Mutations in a minibinder against a bacterial CinA family protein

The target was a CinA family protein from bacteria.

Target sequence: MKSLAPLAEQVAGRLIARQETIAIAESSTGGLIAAALLAVPGASAYFLGGAVVYTKTSRAALLGIGDAEMKGLRPSTEAYALLGARTIRDKMNATWGLGETGATGPTGNRYGDAAGHTCIAVVGPIERAITLETGSPDRAGNMEAFAKRALELLVEALT

Starting minibinder sequence: GKDTIVARVIPDEDGTVTLPLYVFPADGSDVIPAFEQFEPDDDFDDVVKKINKKLKAKGIKVRVVPIKVKDKDGNIVNNVQVIDLNDGSVIKQ

Co-folded model of the target and the binder:
Amino acid sequence: MKSLAPLAEQVAGRLIARQETIAIAESSTGGLIAAALLAVPGASAYFLGGAVVYTKTSRAALLGIGDAEMKGLRPSTEAYALLGARTIRDKMNATWGLGETGATGPTGNRYGDAAGHTCIAVVGPIERAITLETGSPDRAGNMEAFAKRALELLVEALT
Amino acid sequence: GKDTIVARVIPDEDGTVTLPLYVFPADGSDVIPAFEQFEPDDDFDDVVKKINKKLKAKGIKVRVVPIKVKDKDGNIVNNVQVIDLNDGSVIKQ
């Protein structure tokens, strides 16, 4: 988590300067993105909340995303990352939402994505989605790499 | 261009208060942070002295000055003004 601090400070400073807020919906990163943003002193100015949406149960219970909302979608895609980002933003009435969905490993997921695959989306004044492939089966290492890329995407969106 | 400098006084959920100051360099390099965390009943003049010491140590040519303002509920609260030490101007927040 300390390796994420410089990026989290960049995100925090930009959100504070813009007087904007953020809400986070994570899946395979396990809460690392939210934790990094919360760890910066003064996080109450921008951080409205976060959810770890890892299973069908949590997707339904925390985000209200059931089978109807998933029609034509699947996890671990940019489209699903965008849905998660929009949903958490709207639920928290935040300026920005971030969504993350991927496969940390050691195996790929049932949809055919390799270990080290994630999709990350930000929604707010602008919308962006990206896909990262680390090429690594290292589950814990991928969690950190995915969180780092998410914070980088936030810096890009806020610059 | 000039650097952009933002300072805030932020009450946190746990009852502490944070005074961040961020420098956004004109050349587009990384944001430079400085922070003081304090309790609401701490001497705010001392808090401001501490952040000014950090800013000087970082080579940041501003002075933070304590002021009193009304918040959205009408209460008188501590805030800050930032003076550009290069020209003496107040940096708009």

Every structure and binding effect described here was computed, not measured.

The first trial put serine in place of the binder's Thr18 and isoleucine in place of Val31. The variant was predicted to bind about as tightly as the starting design. Serine kept threonine's hydrogen bond to the backbone of target Gly42 and its contact with Pro41, but no longer packed against Gly42. Isoleucine preserved valine's contacts with target Gln10 and also reached Gly13, while binder Pro33 and Phe35 picked up target Glu9. The extra contacts brought no clear net benefit, and the starting design stayed.

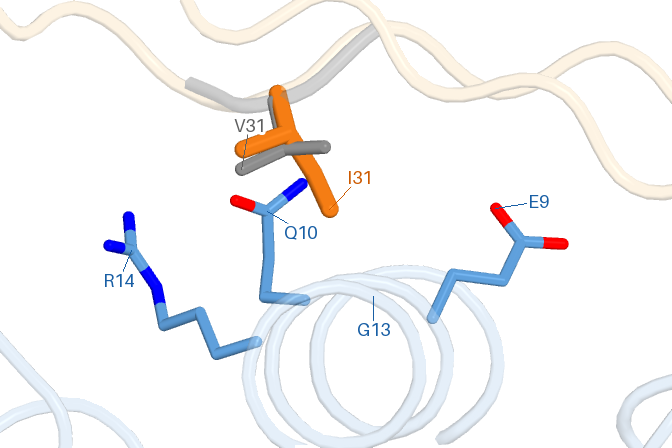
Isoleucine (orange) in place of binder Val31 (gray), with target Glu9, Gln10, Gly13 and Arg14 in blue. Dashes in these pictures mark polar contacts in a single prediction; the text follows the consensus of the predictions, so the two can differ.

The second trial put lysine in place of binder Asp12 and histidine in place of Val31; predicted affinity decreased. Asp12 had made a hydrogen bond to target Ser44, and Val31 had held target Gln10 through packing and a backbone hydrogen bond. The variant could not be placed reliably on the target, so its contacts were unknown. Either the charge reversal or the bulkier, more polar ring could have been responsible, and both were dropped.

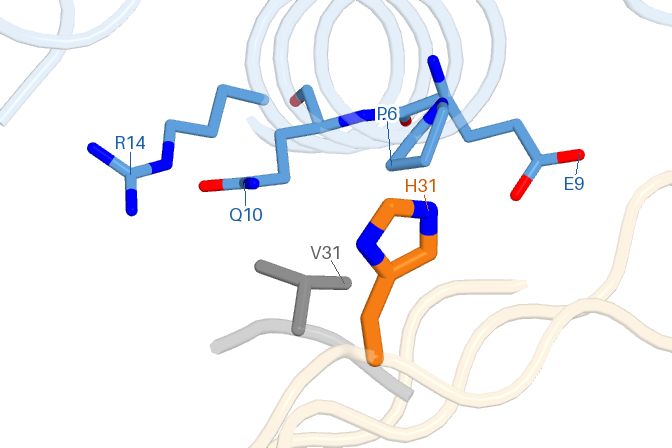
Histidine in place of binder Val31, with target Pro6, Glu9, Gln10 and Arg14.

Next, the binder received isoleucine in place of Arg8, serine in place of Pro11, asparagine in place of Glu13 and isoleucine in place of Gln37. Its computed affinity fell below that of the start. Arg8 had rested against target Ile16, and Gln37 against target Pro41. Pro11 had only grazed target Ser44, with which Glu13 made a backbone hydrogen bond. Again no trustworthy pose emerged, so the loss could not be traced to any one mutation. None was kept.

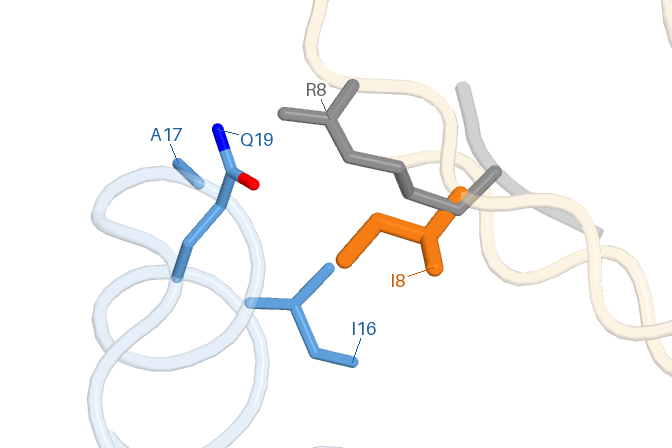
Isoleucine in place of binder Arg8, overlaid on the earlier design's pose, with target Ile16, Ala17 and Gln19.

The fourth trial put glutamate in place of binder Asp12 and phenylalanine in place of Glu13. This complex was predicted to be far tighter than the starting one. Aspartate had bonded only to target Ser44. Glutamate, one carbon longer, kept that bond, added hydrogen bonds to the backbone of Gly42 and Ser44, and packed against both. Phe13 retained the backbone bond to target Ser44. Elsewhere, binder Pro33 met target Glu9, and binder Val31 lost its hydrogen bond to target Gln10. Glutamate's reach offered a plausible explanation, although the two mutations were not separated. Both went into the new best design so far.

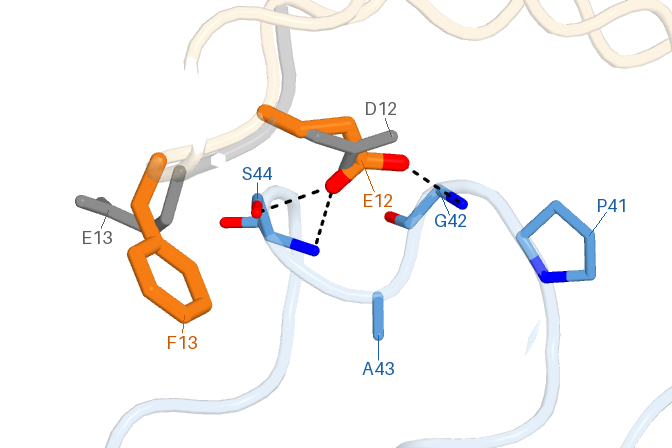
Glutamate in place of binder Asp12 and phenylalanine in place of Glu13, with target Pro41, Gly42, Ala43 and Ser44.

On that binder came serine in place of Thr18 and glutamate in place of Gln81; predicted affinity roughly matched the best design so far. Serine traded packing against target Gly42 for a hydrogen bond to its backbone, and binder Phe13 settled against target Ser44. Position 81 had no lasting contact with the target in either form. Neither mutation was retained.

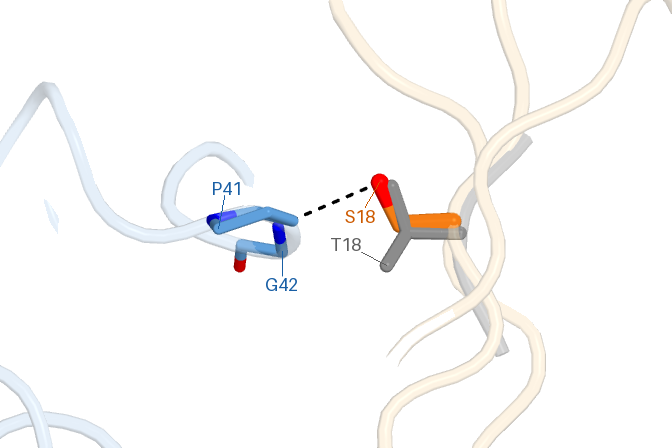
Serine in place of binder Thr18, with target Pro41 and Gly42.

With isoleucine in place of binder Tyr22, in the sixth trial, modelled affinity dropped sharply. Tyrosine had lain against Gly13 in a target helix, and isoleucine touched both Gly13 and Ile16, so the contacts alone did not explain the loss. Glycine leaves an open patch on a helix, which a flat ring may cover better than a short, branched side chain. Tyrosine stayed.

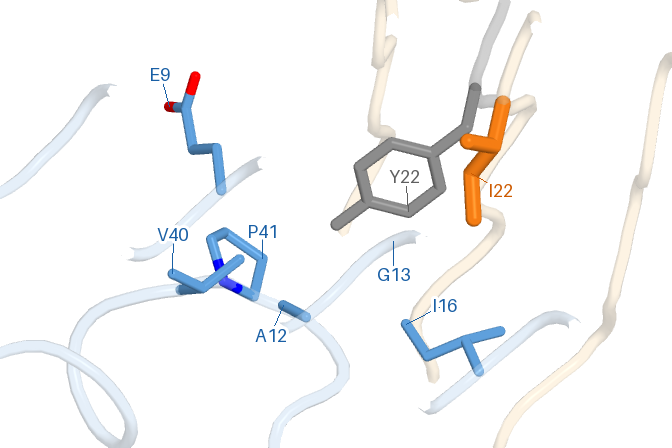
Isoleucine in place of binder Tyr22, with target Glu9, Ala12, Gly13, Ile16, Val40 and Pro41.

The seventh trial put serine in place of binder Asp41, and the variant was expected to bind about as tightly as the best design so far. This loop position made no steady contact with the target, with or without its charge. Binder Tyr22 gained a contact with target Ile16, to no evident effect, and the mutation was left behind.

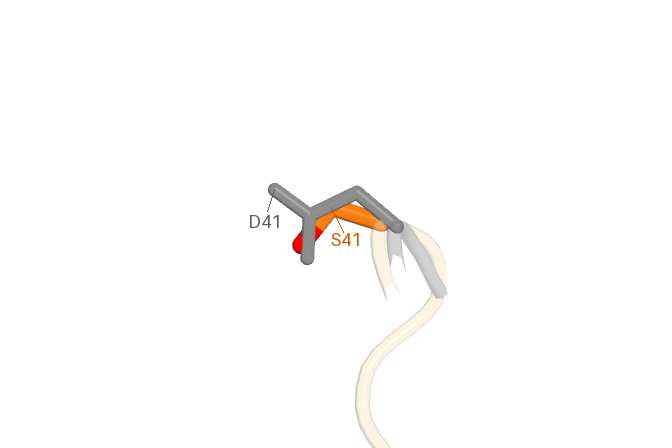
Serine in place of binder Asp41, with no target residue near enough to show.

The eighth trial tested serine in place of binder Thr18 alone; computed affinity was essentially unchanged. Serine again stayed against target Pro41 and exchanged packing on Gly42 for a bond to its backbone. Binder Phe35 gained target Glu9, while binder Glu12 lost its packing against target Ser44. Threonine's methyl group therefore seemed dispensable, but removing it offered no advantage, and the design stood.

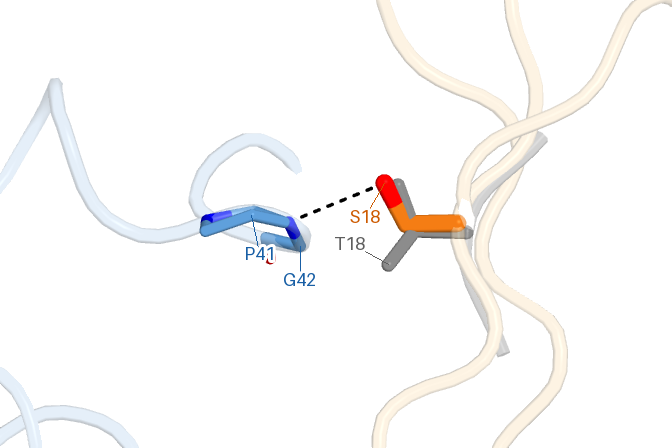
Serine in place of binder Thr18, beside target Pro41 and Gly42.

The ninth trial gave the binder serine in place of Thr18, isoleucine in place of Val31, valine in place of Ala34 and glutamine in place of Glu36. Predicted affinity rose above the best design so far, and all four were carried forward. Ser18 bonded to the backbone of target Gly42 but lacked threonine's packing. Where valine had only packed against target Gln10, Ile31 also made a backbone hydrogen bond to it and reached Gly13. Binder Phe35 again gained target Glu9, and Glu12 lost its packing on target Ser44.

Strand positions 34 and 36 had no steady target contact before or after. Yet the serine and isoleucine pair had made no difference in the first trial, so these two other mutations, or the changed background, may have mattered. The contacts did not settle which.

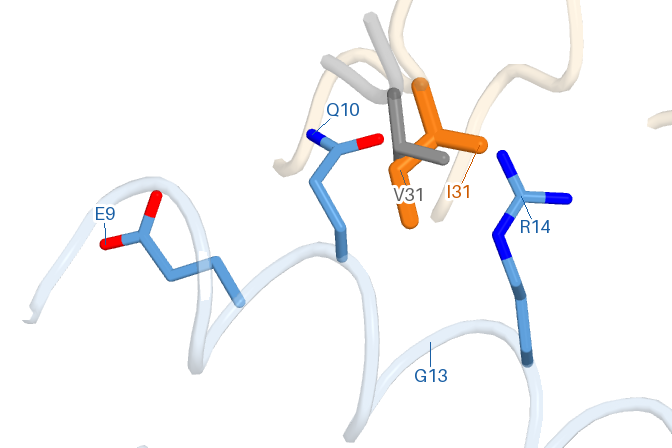
Isoleucine in place of binder Val31, with target Glu9, Gln10, Gly13 and Arg14.

The tenth trial put aspartate in place of binder Glu12 and alanine in place of Val34, restoring two starting residues. The modelled complex was less tight than that of the best design so far. Aspartate kept a hydrogen bond to target Ser44 but lost the bonds to the backbone of Gly42 and Ser44, along with the packing on Gly42. Position 34 still made no steady contact. This supported the idea that glutamate's length mattered, without excluding a role for valine, and both Glu12 and Val34 remained.

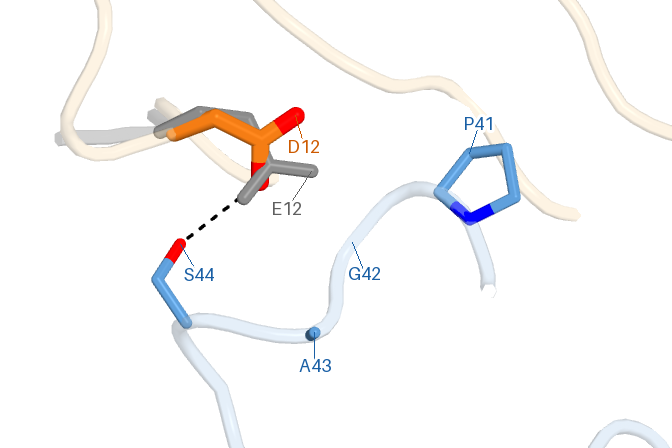
Aspartate in place of binder Glu12, with target Pro41, Gly42, Ala43 and Ser44.

Then came phenylalanine in place of binder Tyr22; predicted affinity increased, and the mutation joined the best design so far. The ring stayed on target Gly13 and also met Ile16, while binder Ile31 gained target Arg14. Isoleucine at position 22 had reached Ile16 too and fared badly, so that contact could hardly be the whole reason. More likely, this nonpolar patch suited an aromatic ring, and suited it better without the hydroxyl.

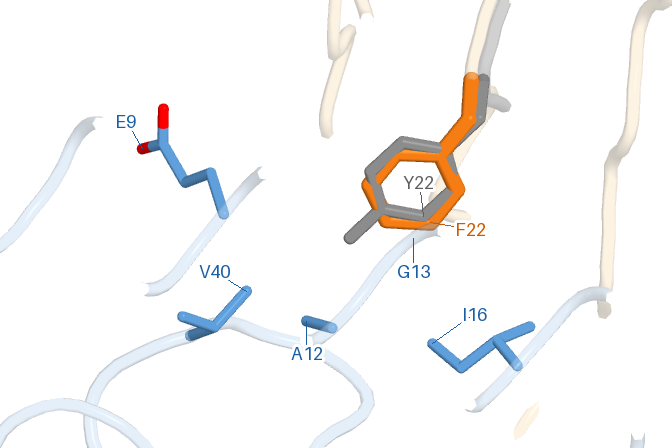
Phenylalanine in place of binder Tyr22, with target Glu9, Ala12, Gly13, Ile16 and Val40.

With methionine in place of binder Ile51 and isoleucine in place of Leu55, in the twelfth trial, computed affinity was about maintained. Both were conservative hydrophobic exchanges in a binder helix, and neither position engaged the target steadily before or after. They were not adopted.

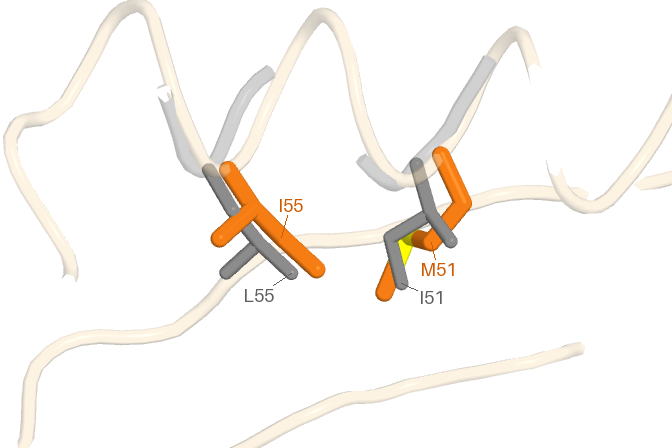
Methionine in place of binder Ile51 and isoleucine in place of Leu55, with no target residue close enough to draw.

The thirteenth trial put methionine in place of binder Phe13 and valine in place of Pro33. The variant was predicted to bind far less tightly than the best design so far. Methionine kept the backbone hydrogen bond to target Ser44 but lost the packing that phenylalanine by then made there. Valine touched target Glu9, as proline had. Although binder Phe22 gained target Ala12, binder Phe24 lost target Ala17, and target Gln10 lost both its packing with binder Asp30 and its backbone bond with Ile31. Removing a rigid proline might have loosened the neighbouring loop, but the two mutations could not be disentangled. Both were discarded.

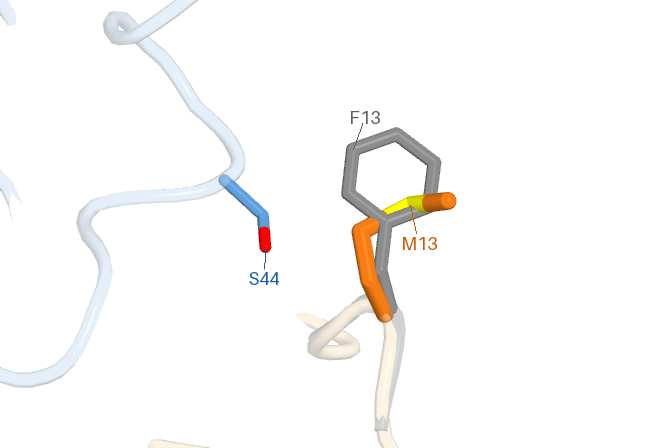
Methionine in place of binder Phe13, with target Ser44.

The fourteenth trial put glutamate in place of binder Phe24; modelled affinity decreased steeply. The ring had covered target Gly13, Arg14 and Ala17. Glutamate formed a salt bridge with Arg14 but gave up that packing, and binder Ile31 also lost target Gly13 and Arg14. A charge pair apparently could not replace broad nonpolar contact with the helix, so Phe24 stayed.

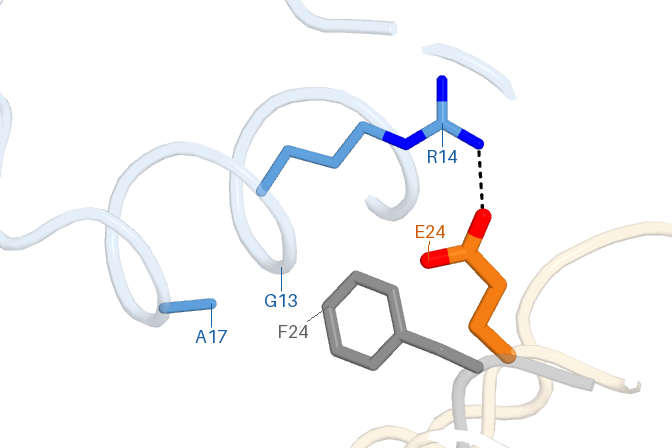
Glutamate in place of binder Phe24, with target Gly13, Arg14 and Ala17.

With tyrosine in place of binder Gln37, predicted affinity fell relative to the best design so far. Both side chains rested against target Pro41, so the contacts did not account for the difference. The larger, stiffer residue may simply have fitted less well, and glutamine was kept.

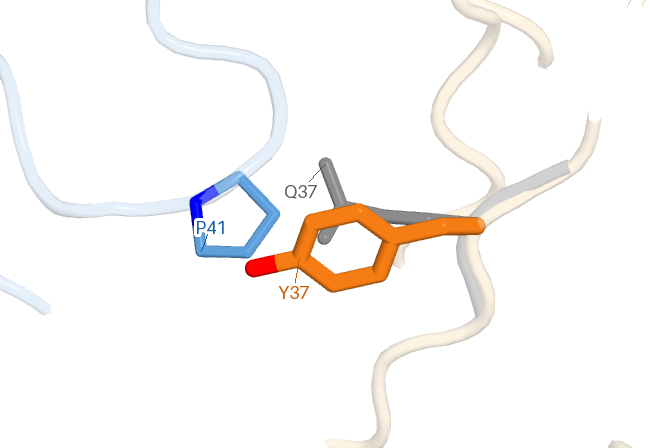
Tyrosine in place of binder Gln37, with target Pro41.

The sixteenth trial put leucine in place of binder Lys68, and the complex was computed to be about as tight as before. Neither residue at this strand position made lasting contact with the target, which probably explained the indifference. Lysine remained.

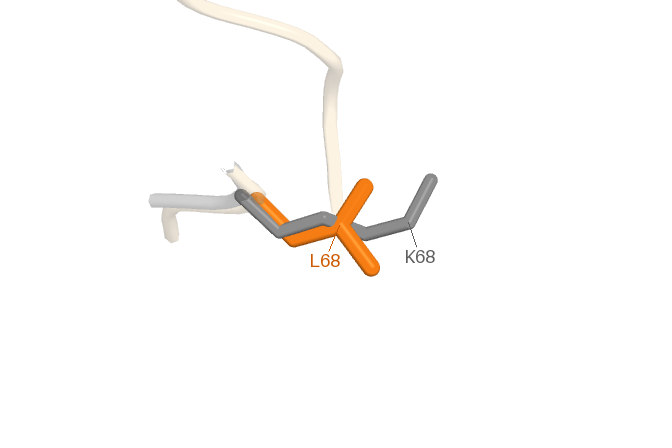
Leucine in place of binder Lys68, with no target residue near enough to show.

The best design overall was thus the one from the eleventh trial, carrying Glu12, Phe13, Ser18, Phe22, Ile31, Val34 and Gln36. It was predicted to bind far better than the start, and its interface was modelled with confidence.

Final minibinder sequence: GKDTIVARVIPEFDGTVSLPLFVFPADGSDIIPVFQQFEPDDDFDDVVKKINKKLKAKGIKVRVVPIKVKDKDGNIVNNVQVIDLNDGSVIKQ

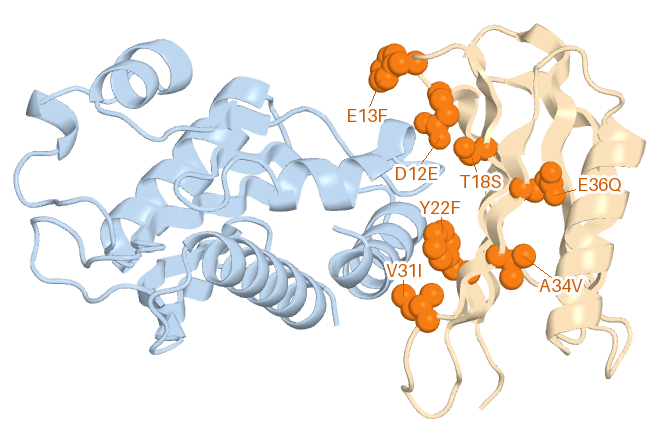
The whole final complex, with the target pale blue, the binder pale orange and side chains that differ from the start as orange spheres.

Taken together, the predictions favored nonpolar cover for the target helix running through Glu9 to Ala17. That meant phenylalanines at binder positions 22 and 24 over target Gly13, flanked by binder Val6, Arg8, Ile10, Asp30, Ile31 and Pro33. Around target Val40 to Ser44, they favored a binder glutamate at 12, long enough to reach the target backbone, together with phenylalanine at 13. Serine or threonine served at binder position 18, while Phe35 and Gln37 lay against target Pro41.

The predictions argued against isoleucine at binder position 22, glutamate at 24 and tyrosine at 37. They also disfavored combinations that shortened residue 12 or made it positive, or that replaced Phe13 and Pro33 together. Mutations confined to positions away from the interface made little predicted difference.